A tryptophan on a strand near the C-terminus is the most distinctive residue of this site on a phosphotransferase from Lysinibacillus telephonicus. The binder is a 66-residue minibinder.

Target: MTFERGIYIITGIMASGKSTIAQMLAEQFEKGVHVRGDIFRKMIVKGNIDMTPDYSQSAVEQLKLRYKMAAKVAEMYYNAGFSVVIQDTYLGKEVISFLNEFESKPVYFITLNPSVESIINREQKRNKTGYTTWQVEPLYEVLINENPKIGLWIDS

Starting binder: MKIRFKEPDDYSEKVKEKAKEFEKLAEDSDEEEFIPLLIELAPFINKEFYERNKSNGEYSKFFRVR

The two are predicted to dock like this:
Amino acid sequence: MTFERGIYIITGIMASGKSTIAQMLAEQFEKGVHVRGDIFRKMIVKGNIDMTPDYSQSAVEQLKLRYKMAAKVAEMYYNAGFSVVIQDTYLGKEVISFLNEFESKPVYFITLNPSVESIINREQKRNKTGYTTWQVEPLYEVLINENPKIGLWIDS
Amino acid sequence: MKIRFKEPDDYSEKVKEKAKEFEKLAEDSDEEEFIPLLIELAPFINKEFYERNKSNGEYSKFFRVR
Repeated sequence: MTFERGIYIITGIMASGKSTIAQMLAEQFEKGVHVRGDIFRKMIVKGNIDMTPDYSQSAVEQLKLRYKMAAKVAEMYYNAGFSVVIQDTYLGKEVISFLNEFESKPVYFITLNPSVESIINREQKRNKTGYTTWQVEPLYEVLINENPKIGLWIDS
Repeated sequence: MKIRFKEPDDYSEKVKEKAKEFEKLAEDSDEEEFIPLLIELAPFINKEFYERNKSNGEYSKFFRVR
């Protein structure tokens, strides 16, 4: 069975499975693209300002720039005949800012929300420092309490 | 994997019935079986959000299926 083209957004906090699910989803299509949001962050080799718990307005402005770039790249691939899966962490009201960057339709928004206990266990097993600036619990609370109640939510 | 709807009580009965159908199919699905269900379900959810929010410009443009 062939699937209609689309732009899919896979989001979640650390250890939610978003990279794996986004890759597998993109592989379902004959022409699929997996746009990893961290690519655009890493393209800034000097002058980058990462989001931290005590983030600045400048960090928010760079975040919005990366969102705009991801949306532009996704739409270019979509207009070239591809399905596109965008994978990144989108938290709070910035989800709406991101969605406003899209002109093409349809856009499908999918949030991976395993239990906070599952996320903590996965982080411990991974022995990673990717969230050393952020604790899991505060980000989980933002996801649950501040993200708009839209799209599909999955316990992954 | 488990499909879960944020605040499903806010959805129409048609959406709740469809959601339960997909949740039942997904209950024991592994990743390979679950991913095609996402592709099938996503347009249905977008249609519901579009119909509920079409007079609210904040959301309406994002959830069209056509």

All structures and outcomes here are computed, and none has been confirmed by experiment. Every swap is made in the binder, and each mutant is compared with the baseline, the best design so far.

## Mutant 1: positions 2 and 58

Valine goes in place of Lys2, which grazes target Asp155, and methionine in place of Glu58, which grazes target Ile96. The pair seems to diminish predicted affinity. No reliable pose emerges, which such faint contacts do not explain. The baseline stays.

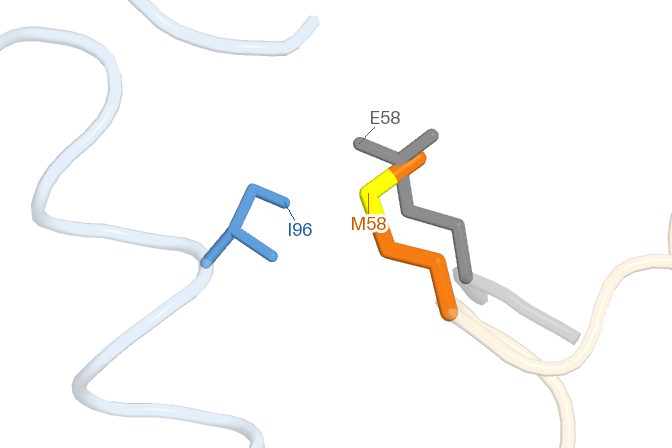
Methionine in place of Glu58 near target Ile96, with the old side chain gray, the new one orange and the target blue. The close-ups each come from a single predicted structure, whose polar contacts are dashed; a bond that most other predictions lack is treated as absent in the text.

## Mutant 2: positions 1 and 64

This mutant has glutamine in place of Met1, which rests on target Ile21, and valine in place of Arg64, which brushes target Lys105 and Pro106. Under these swaps, the predicted interface becomes much weaker. The binder finds no settled position. Losing methionine's nonpolar contact may contribute, but neither swap is tested alone.

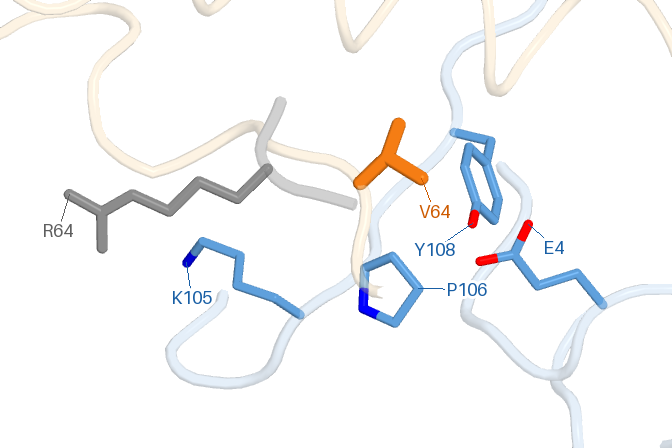
Valine in place of Arg64, with target Lys105 and Pro106.

## Mutant 3: positions 31 and 45

Aspartate goes in place of Glu31, which lies against target Met24, and leucine in place of Ile45, which covers target Gly151. Our model suggests that the pair greatly hinders recognition of the target. The pose becomes uncertain. Both swaps keep their chemical class, so reach and shape may matter here.

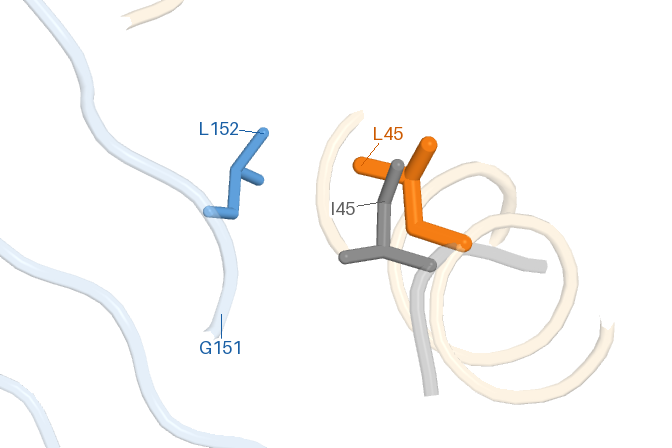
Leucine in place of Ile45, beside target Gly151 and Leu152.

## Mutant 4: positions 2, 5 and 46

The swaps are glutamate in place of Lys2, valine in place of Phe5 and tyrosine in place of Asn46. Lys2 skims target Asp155, Phe5 sits on target Leu152, and Asn46 meets target Tyr108 while hydrogen-bonding to the target's Val107 backbone. Predicted affinity is flagged sharply down. With no dependable pose, charge repulsion, lost nonpolar cover and crowding by tyrosine all remain possible causes.

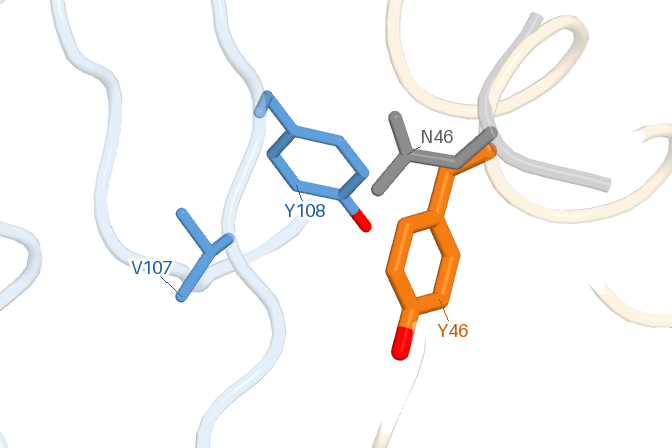
Tyrosine in place of Asn46, by target Val107 and Tyr108.

## Mutant 5: positions 41, 49 and 61

Here arginine stands in place of Leu41, tyrosine in place of Phe49 and glutamine in place of Lys61. Leu41 touches target Leu152, Phe49 lies along target Lys149 to Gly151, and Lys61 hydrogen-bonds to target Asn100 and, through its backbone, target Lys105. The set seems to diminish predicted affinity greatly. No convincing complex forms, perhaps because a charged arginine is a poor partner for leucine.

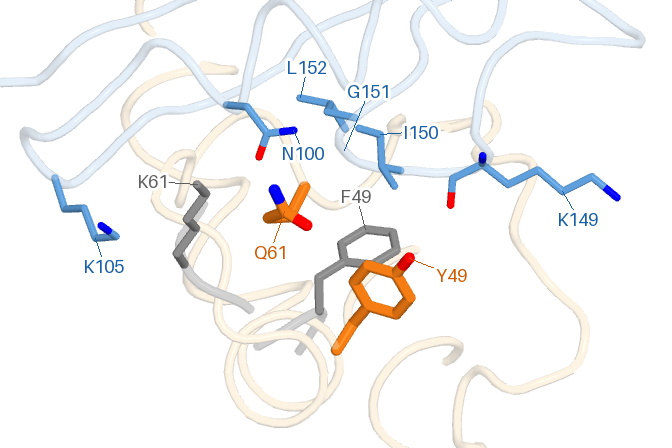
Glutamine in place of Lys61 and tyrosine in place of Phe49, overlaid on the baseline pose near target Asn100, Lys105 and Lys149 to Leu152.

## Mutant 6: positions 5, 39 and 59

Tyrosine goes in place of Phe5, histidine in place of Ile39 and asparagine in place of Tyr59. Phe5 contacts target Leu152, Ile39 nestles among target Phe3, Leu25, Gln28 and Phe29, and Tyr59 meets target Ile96 and Ile150. The modelled interface becomes far weaker. The pose is unresolved, and a likely reason is that each swap adds polarity against a largely nonpolar surface.

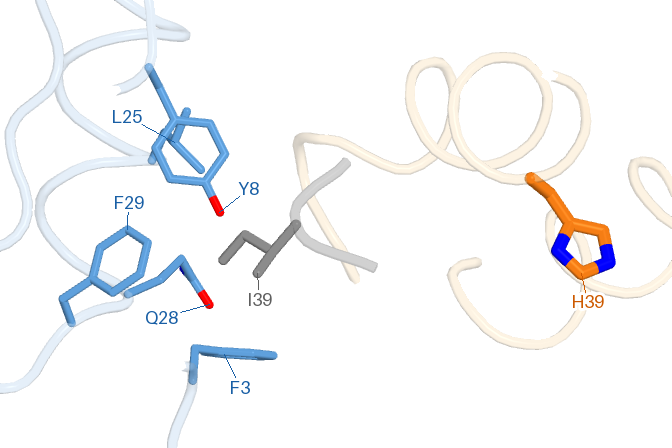
Histidine in place of Ile39, overlaid on the baseline pose among target Phe3, Tyr8, Leu25, Gln28 and Phe29.

## Mutant 7: positions 6 and 61

This mutant puts aspartate in place of Lys6, which lies on target Trp153, and histidine in place of Lys61, the hydrogen-bond partner of target Asn100 and Lys105. Our model suggests that these swaps severely hinder recognition. No trustworthy pose results. Aspartate lacks lysine's long carbon chain for covering a ring, which may be part of the cost. The starting design remains the baseline.

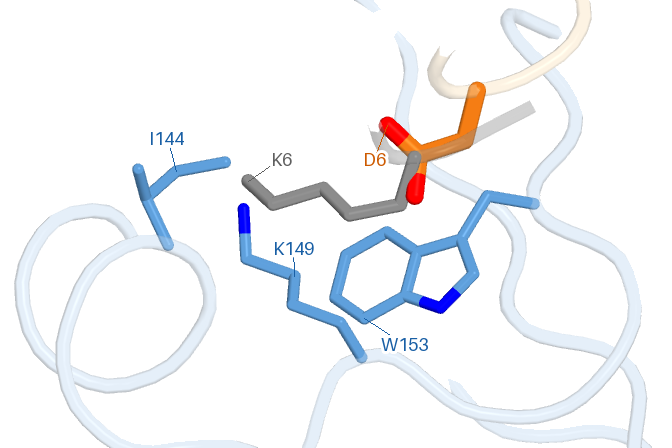
Aspartate in place of Lys6, near target Lys149 and Trp153.

## Mutant 8: positions 8, 36 and 43

The swaps are phenylalanine in place of Pro8, alanine in place of Pro36 and valine in place of Pro43. Pro8 has no stable contact, Pro36 grazes target Phe3 and Gln28, and Pro43 rests on target Tyr108. Predicted affinity is flagged sharply up, and this becomes the baseline.

Binder Phe8 reaches target Lys149 and Trp153, Ala36 settles on target Phe3, and Val43 meets target Glu4, Tyr8 and Tyr108. Binder Ile35, Ile39 and Ala42 gain target Ile21, Tyr8 and Ile110, respectively. The Met1 contact, the Asn46 hydrogen bond and Ala42's contact with target Tyr108 disappear. Proline cannot donate a backbone hydrogen bond, so removing two from the second helix may help it seat, though the new aromatic contact could also contribute.

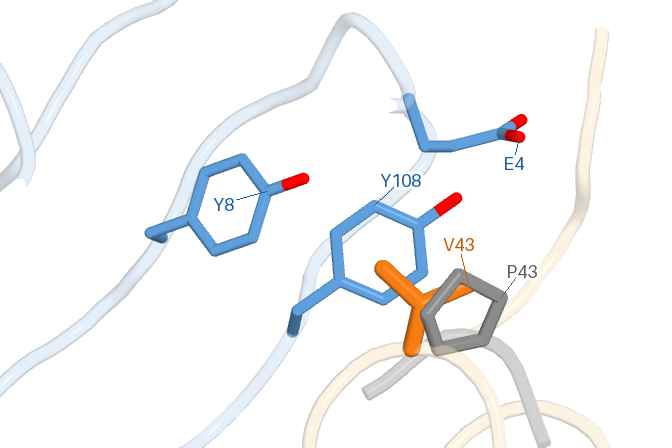
Valine in place of Pro43, with target Glu4, Tyr8 and Tyr108.

## Mutant 9: positions 46 and 64

Aspartate goes in place of Asn46, which touches target Tyr108, and proline in place of Arg64, which now hydrogen-bonds to the backbone of target Glu103. The pair seems to enhance predicted affinity and is carried forward.

Binder Asp46 keeps the tyrosine contact, while Pro64 fits against target Phe102, Glu103, Ser104 and Val107. Binder Phe62 shifts to target Pro148 and Ile150, leaving target Leu99 to binder Phe63. Proline may stiffen the tail in a useful shape, although its effect cannot be separated from aspartate's.

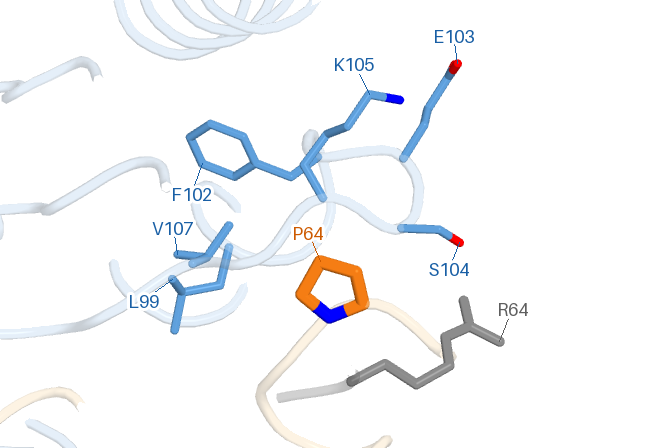
Proline in place of Arg64 beside target Phe102 to Lys105 and Val107, with the old binder laid onto the new pose.

## Mutant 10: positions 62 and 63

Methionine stands in place of Phe62, which contacts target Ile96, Pro148 and Ile150, and glycine in place of Phe63, which contacts target Leu99, Phe109 and Ile150. Under these swaps, the predicted interface becomes weaker. Both new residues only brush target Leu99, glycine also skims target Asn100, and binder Pro64 loses target Phe102. The rings probably fill a hydrophobic patch that these replacements leave open.

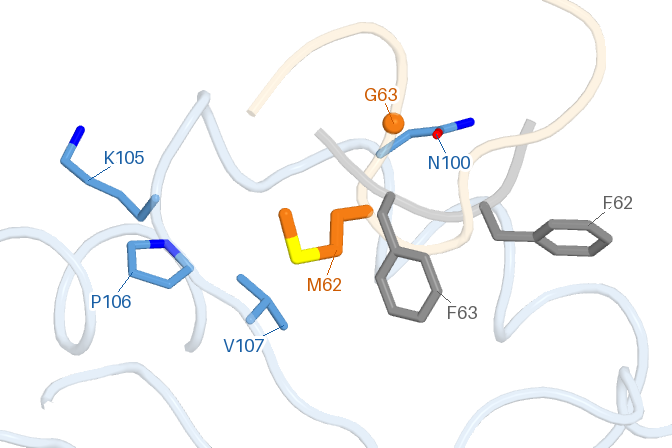
Methionine in place of Phe62 and glycine in place of Phe63 near target Asn100 and Lys105 to Val107, with the old binder laid onto the new pose.

## Mutant 11: positions 8 and 34

This mutant has tryptophan in place of Phe8, which lies against target Lys149 and Trp153, and isoleucine in place of Phe34, now only grazing target Ile21. Our model suggests that the pair strongly hinders recognition. The binder adopts a different pose, and neither new residue holds a contact. Tryptophan may be too large, or Phe34 may support the binder's own fold.

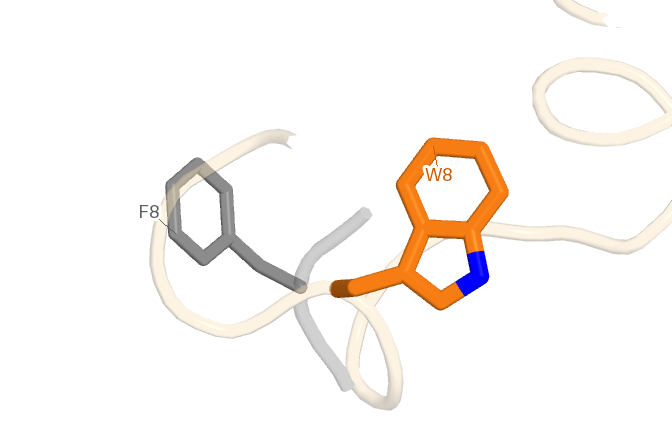
Tryptophan in place of Phe8, with the old binder laid onto the new pose and no target residue near enough to draw.

## Mutant 12: positions 42 and 46

Serine goes in place of Ala42, which sits on target Ile110 and Leu152, and arginine in place of Asp46, beside target Tyr108. Predicted affinity is flagged down.

Serine keeps the same neighbours, while arginine adds target Pro106 and a hydrogen bond to the target's Val107 backbone. However, binder Phe63 loses target Leu99 and Phe109, and binder Phe62 trades target Pro148 for Leu99. The new bond apparently cannot offset the disturbed rings or a hydroxyl in a greasy spot.

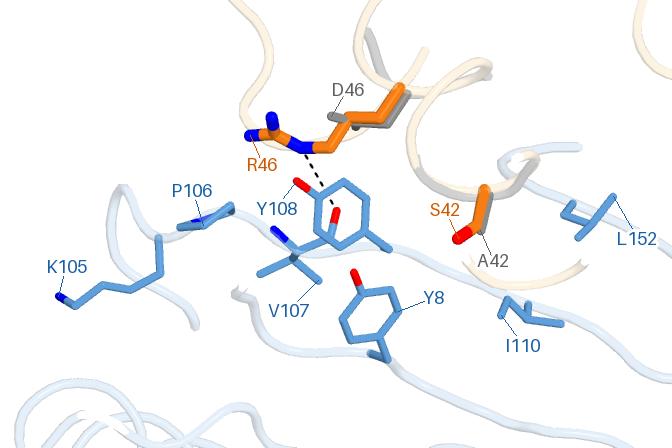
Serine in place of Ala42 and arginine in place of Asp46, with target Pro106 to Tyr108, Ile110 and Leu152.

## Mutant 13: positions 4 and 7

Lysine goes in place of Arg4, whose backbone hydrogen-bonds to that of target Asp155, and in place of Glu7, which has no lasting contact. The swaps seem to enhance predicted affinity, giving a new baseline.

Binder Lys4 keeps the backbone bond, and Lys7 still has no steady partner. Elsewhere, binder Ile3 gains target Ser156 and binder Glu40 gains target Phe3. The swapped residues' own contacts do not explain the gain, so the effect may be indirect.

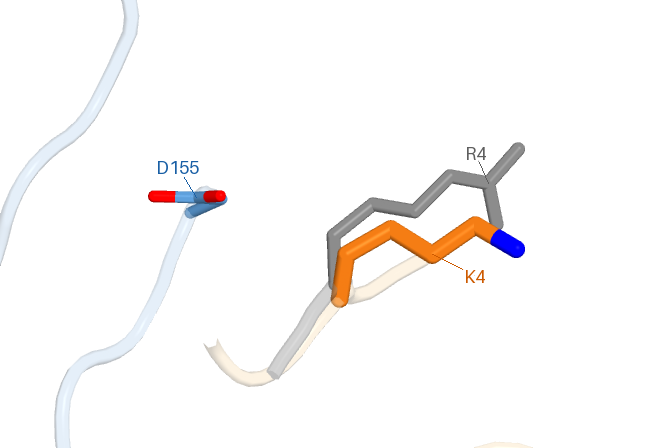
Lysine in place of Arg4, beside target Asp155.

## Mutant 14: positions 45, 62 and 64

The swaps are valine in place of Ile45, leucine in place of Phe62 and valine in place of Pro64. Ile45 covers target Gly151 and Leu152, Phe62 meets target Ile96, Pro148 and Ile150, and Pro64 lines target Phe102 to Ser104 and Val107. The modelled interface becomes much weaker.

Binder Val45 keeps only target Gly151, Leu62 moves to target Leu99, and Val64 loses its hold. Binder Phe49 gains target Ile150, but Phe63 loses target Leu99 and Val107. Being hydrophobic is probably not enough here without the matching size and shape.

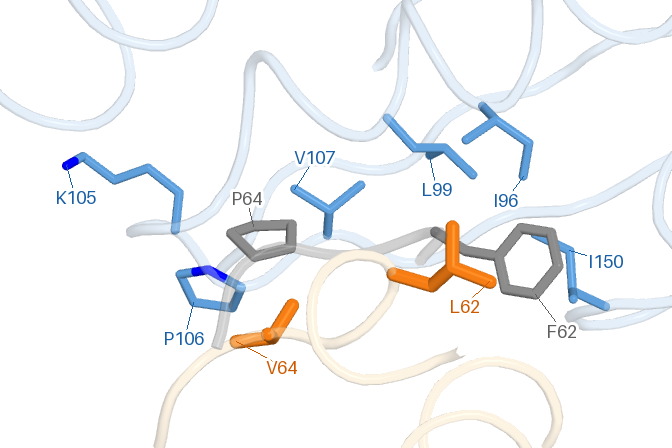
Valine in place of Pro64 and leucine in place of Phe62 near target Ile96, Leu99, Val107 and Ile150, with the old binder laid onto the new pose.

## Mutant 15: positions 6, 45 and 64

Histidine goes in place of Lys6, asparagine in place of Ile45 and tryptophan in place of Pro64. Lys6 lies on target Trp153, pairs backbones with it and forms a salt bridge with target Asp155. Ile45 covers target Gly151 and Leu152, and Pro64 lines the target's Phe102 loop. Our model suggests that this set greatly hinders recognition.

Histidine keeps the backbone pairing but exchanges the salt bridge for a hydrogen bond. Asparagine scarcely reaches the target, tryptophan finds no stable contact, and binder Ile3 loses target Ile154 and Ser156. Small gains elsewhere apparently cannot offset this loosening.

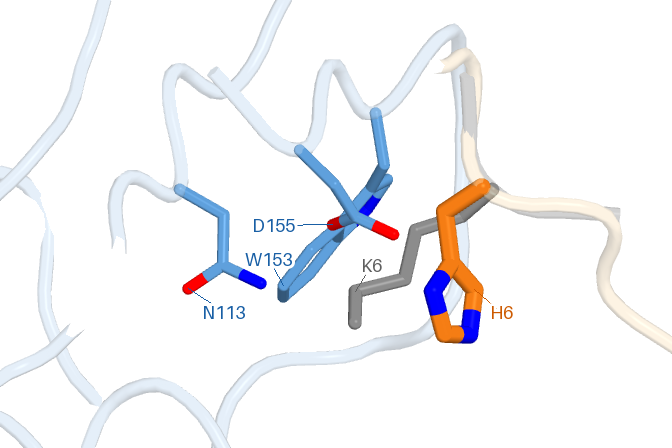
Histidine in place of Lys6, with target Trp153 and Asp155.

## Mutant 16: positions 11 and 43

Lysine stands in place of Tyr11, which rests on target Lys149 and Ile150 and hydrogen-bonds to the target backbone at Ile150 and Gly151. Proline returns in place of Val43, which touches target Glu4, Tyr8 and Tyr108. Predicted affinity is flagged far down. No firm pose remains. Proline may distort the helix, while lysine removes a ring and brings positive charge near target Lys149.

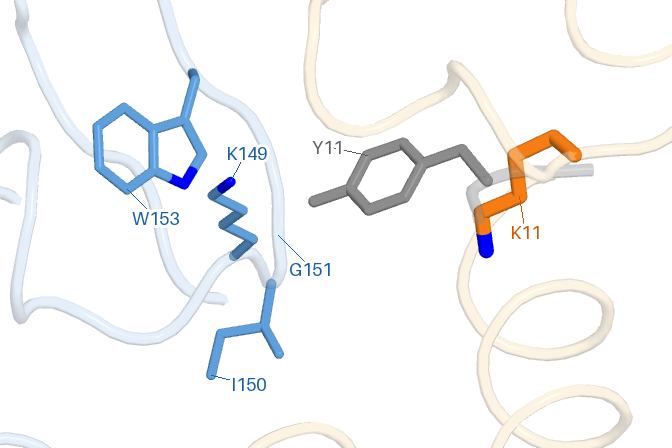
Lysine in place of Tyr11, overlaid on the baseline pose by target Lys149 to Gly151 and Trp153.

## Mutant 17: positions 39 and 49

Threonine goes in place of Ile39, which sits among target Phe3, Tyr8, Leu25, Gln28 and Phe29, and valine in place of Phe49, now just skimming target Ile150. The pair seems to diminish predicted affinity sharply. Threonine loses target Gln28 and Phe29, valine makes no steady contact, and binder Ile35 also loses target Gln28. Threonine is probably too small and polar for this pocket.

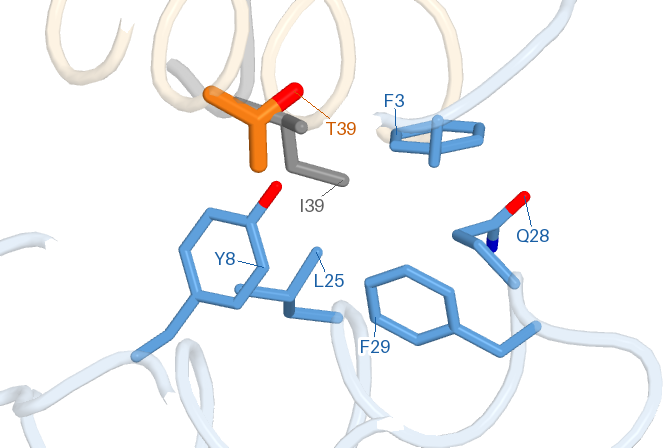
Threonine in place of Ile39, among target Phe3, Tyr8, Leu25, Gln28 and Phe29.

## Mutant 18: positions 3 and 39

This mutant has glutamine in place of Ile3, which contacts target Ile154 and Ser156, and tryptophan in place of Ile39, in the pocket around target Leu25. Under these swaps, the predicted interface becomes far weaker. The pose cannot be assigned with confidence. Tryptophan may overfill the pocket, and glutamine removes a nonpolar partner for the target strand.

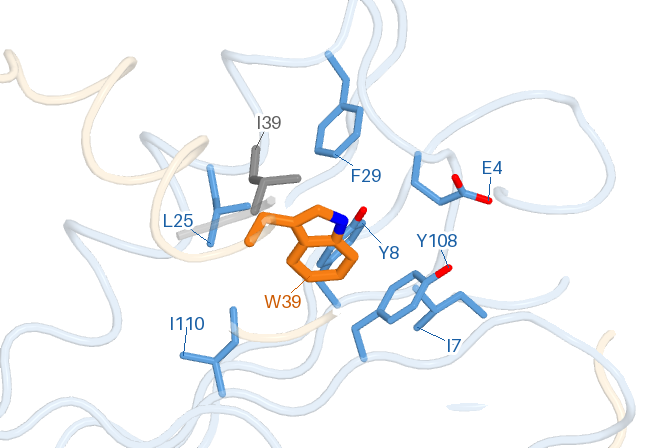
Tryptophan in place of Ile39, overlaid on the baseline pose near target Tyr8, Leu25, Phe29 and Tyr108.

## What this target wants

The best design is mutant 13, which carries Lys4, Lys7, Phe8, Ala36, Val43, Asp46 and Pro64. Its modelled interface is confident, and its predicted binding is far better than the starting design's.

Final binder: MKIKFKKFDDYSEKVKEKAKEFEKLAEDSDEEEFIALLIELAVFIDKEFYERNKSNGEYSKFFPVR

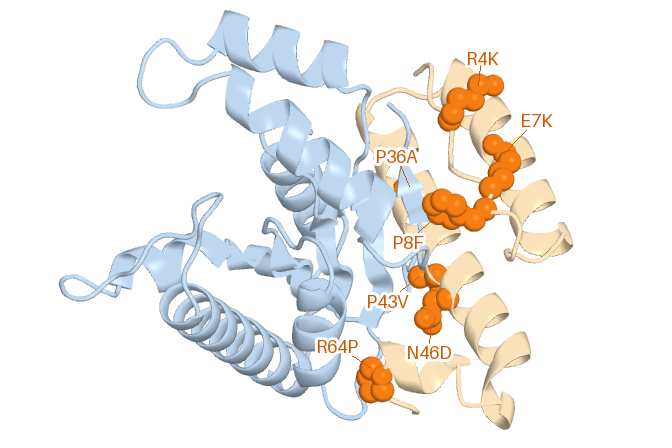
The final complex, with the target pale blue, the binder pale orange and side chains that differ from the start as orange spheres.

Swaps always come in groups, so single-position preferences are inferences. Along the target's Trp153 strand, the predictions favor backbone pairing through binder positions 4 and 6, with Lys6 reaching target Asp155. They also favor nonpolar Ile3 and Phe5, and aromatic Phe8 and Tyr11 beside target Lys149.

On the binder's second helix, they favor isoleucine at 39 for the pocket around target Leu25, supported by Ile35, Ala36 and Val43. Leu38, Leu41, small Ala42 and Ile45 cover target Leu152. Toward the tail, they favor phenylalanines at 62 and 63 against target Ile150 and its hydrophobic neighbours, followed by proline at 64.

The predictions argue against proline at binder position 43, polar side chains at 39, 41, 42 and 45, tryptophan at 8, 39 or 64, and smaller replacements for the tail's phenylalanines. Overall, they favor closely fitted nonpolar contacts over an extra hydrogen bond that comes with disturbed packing.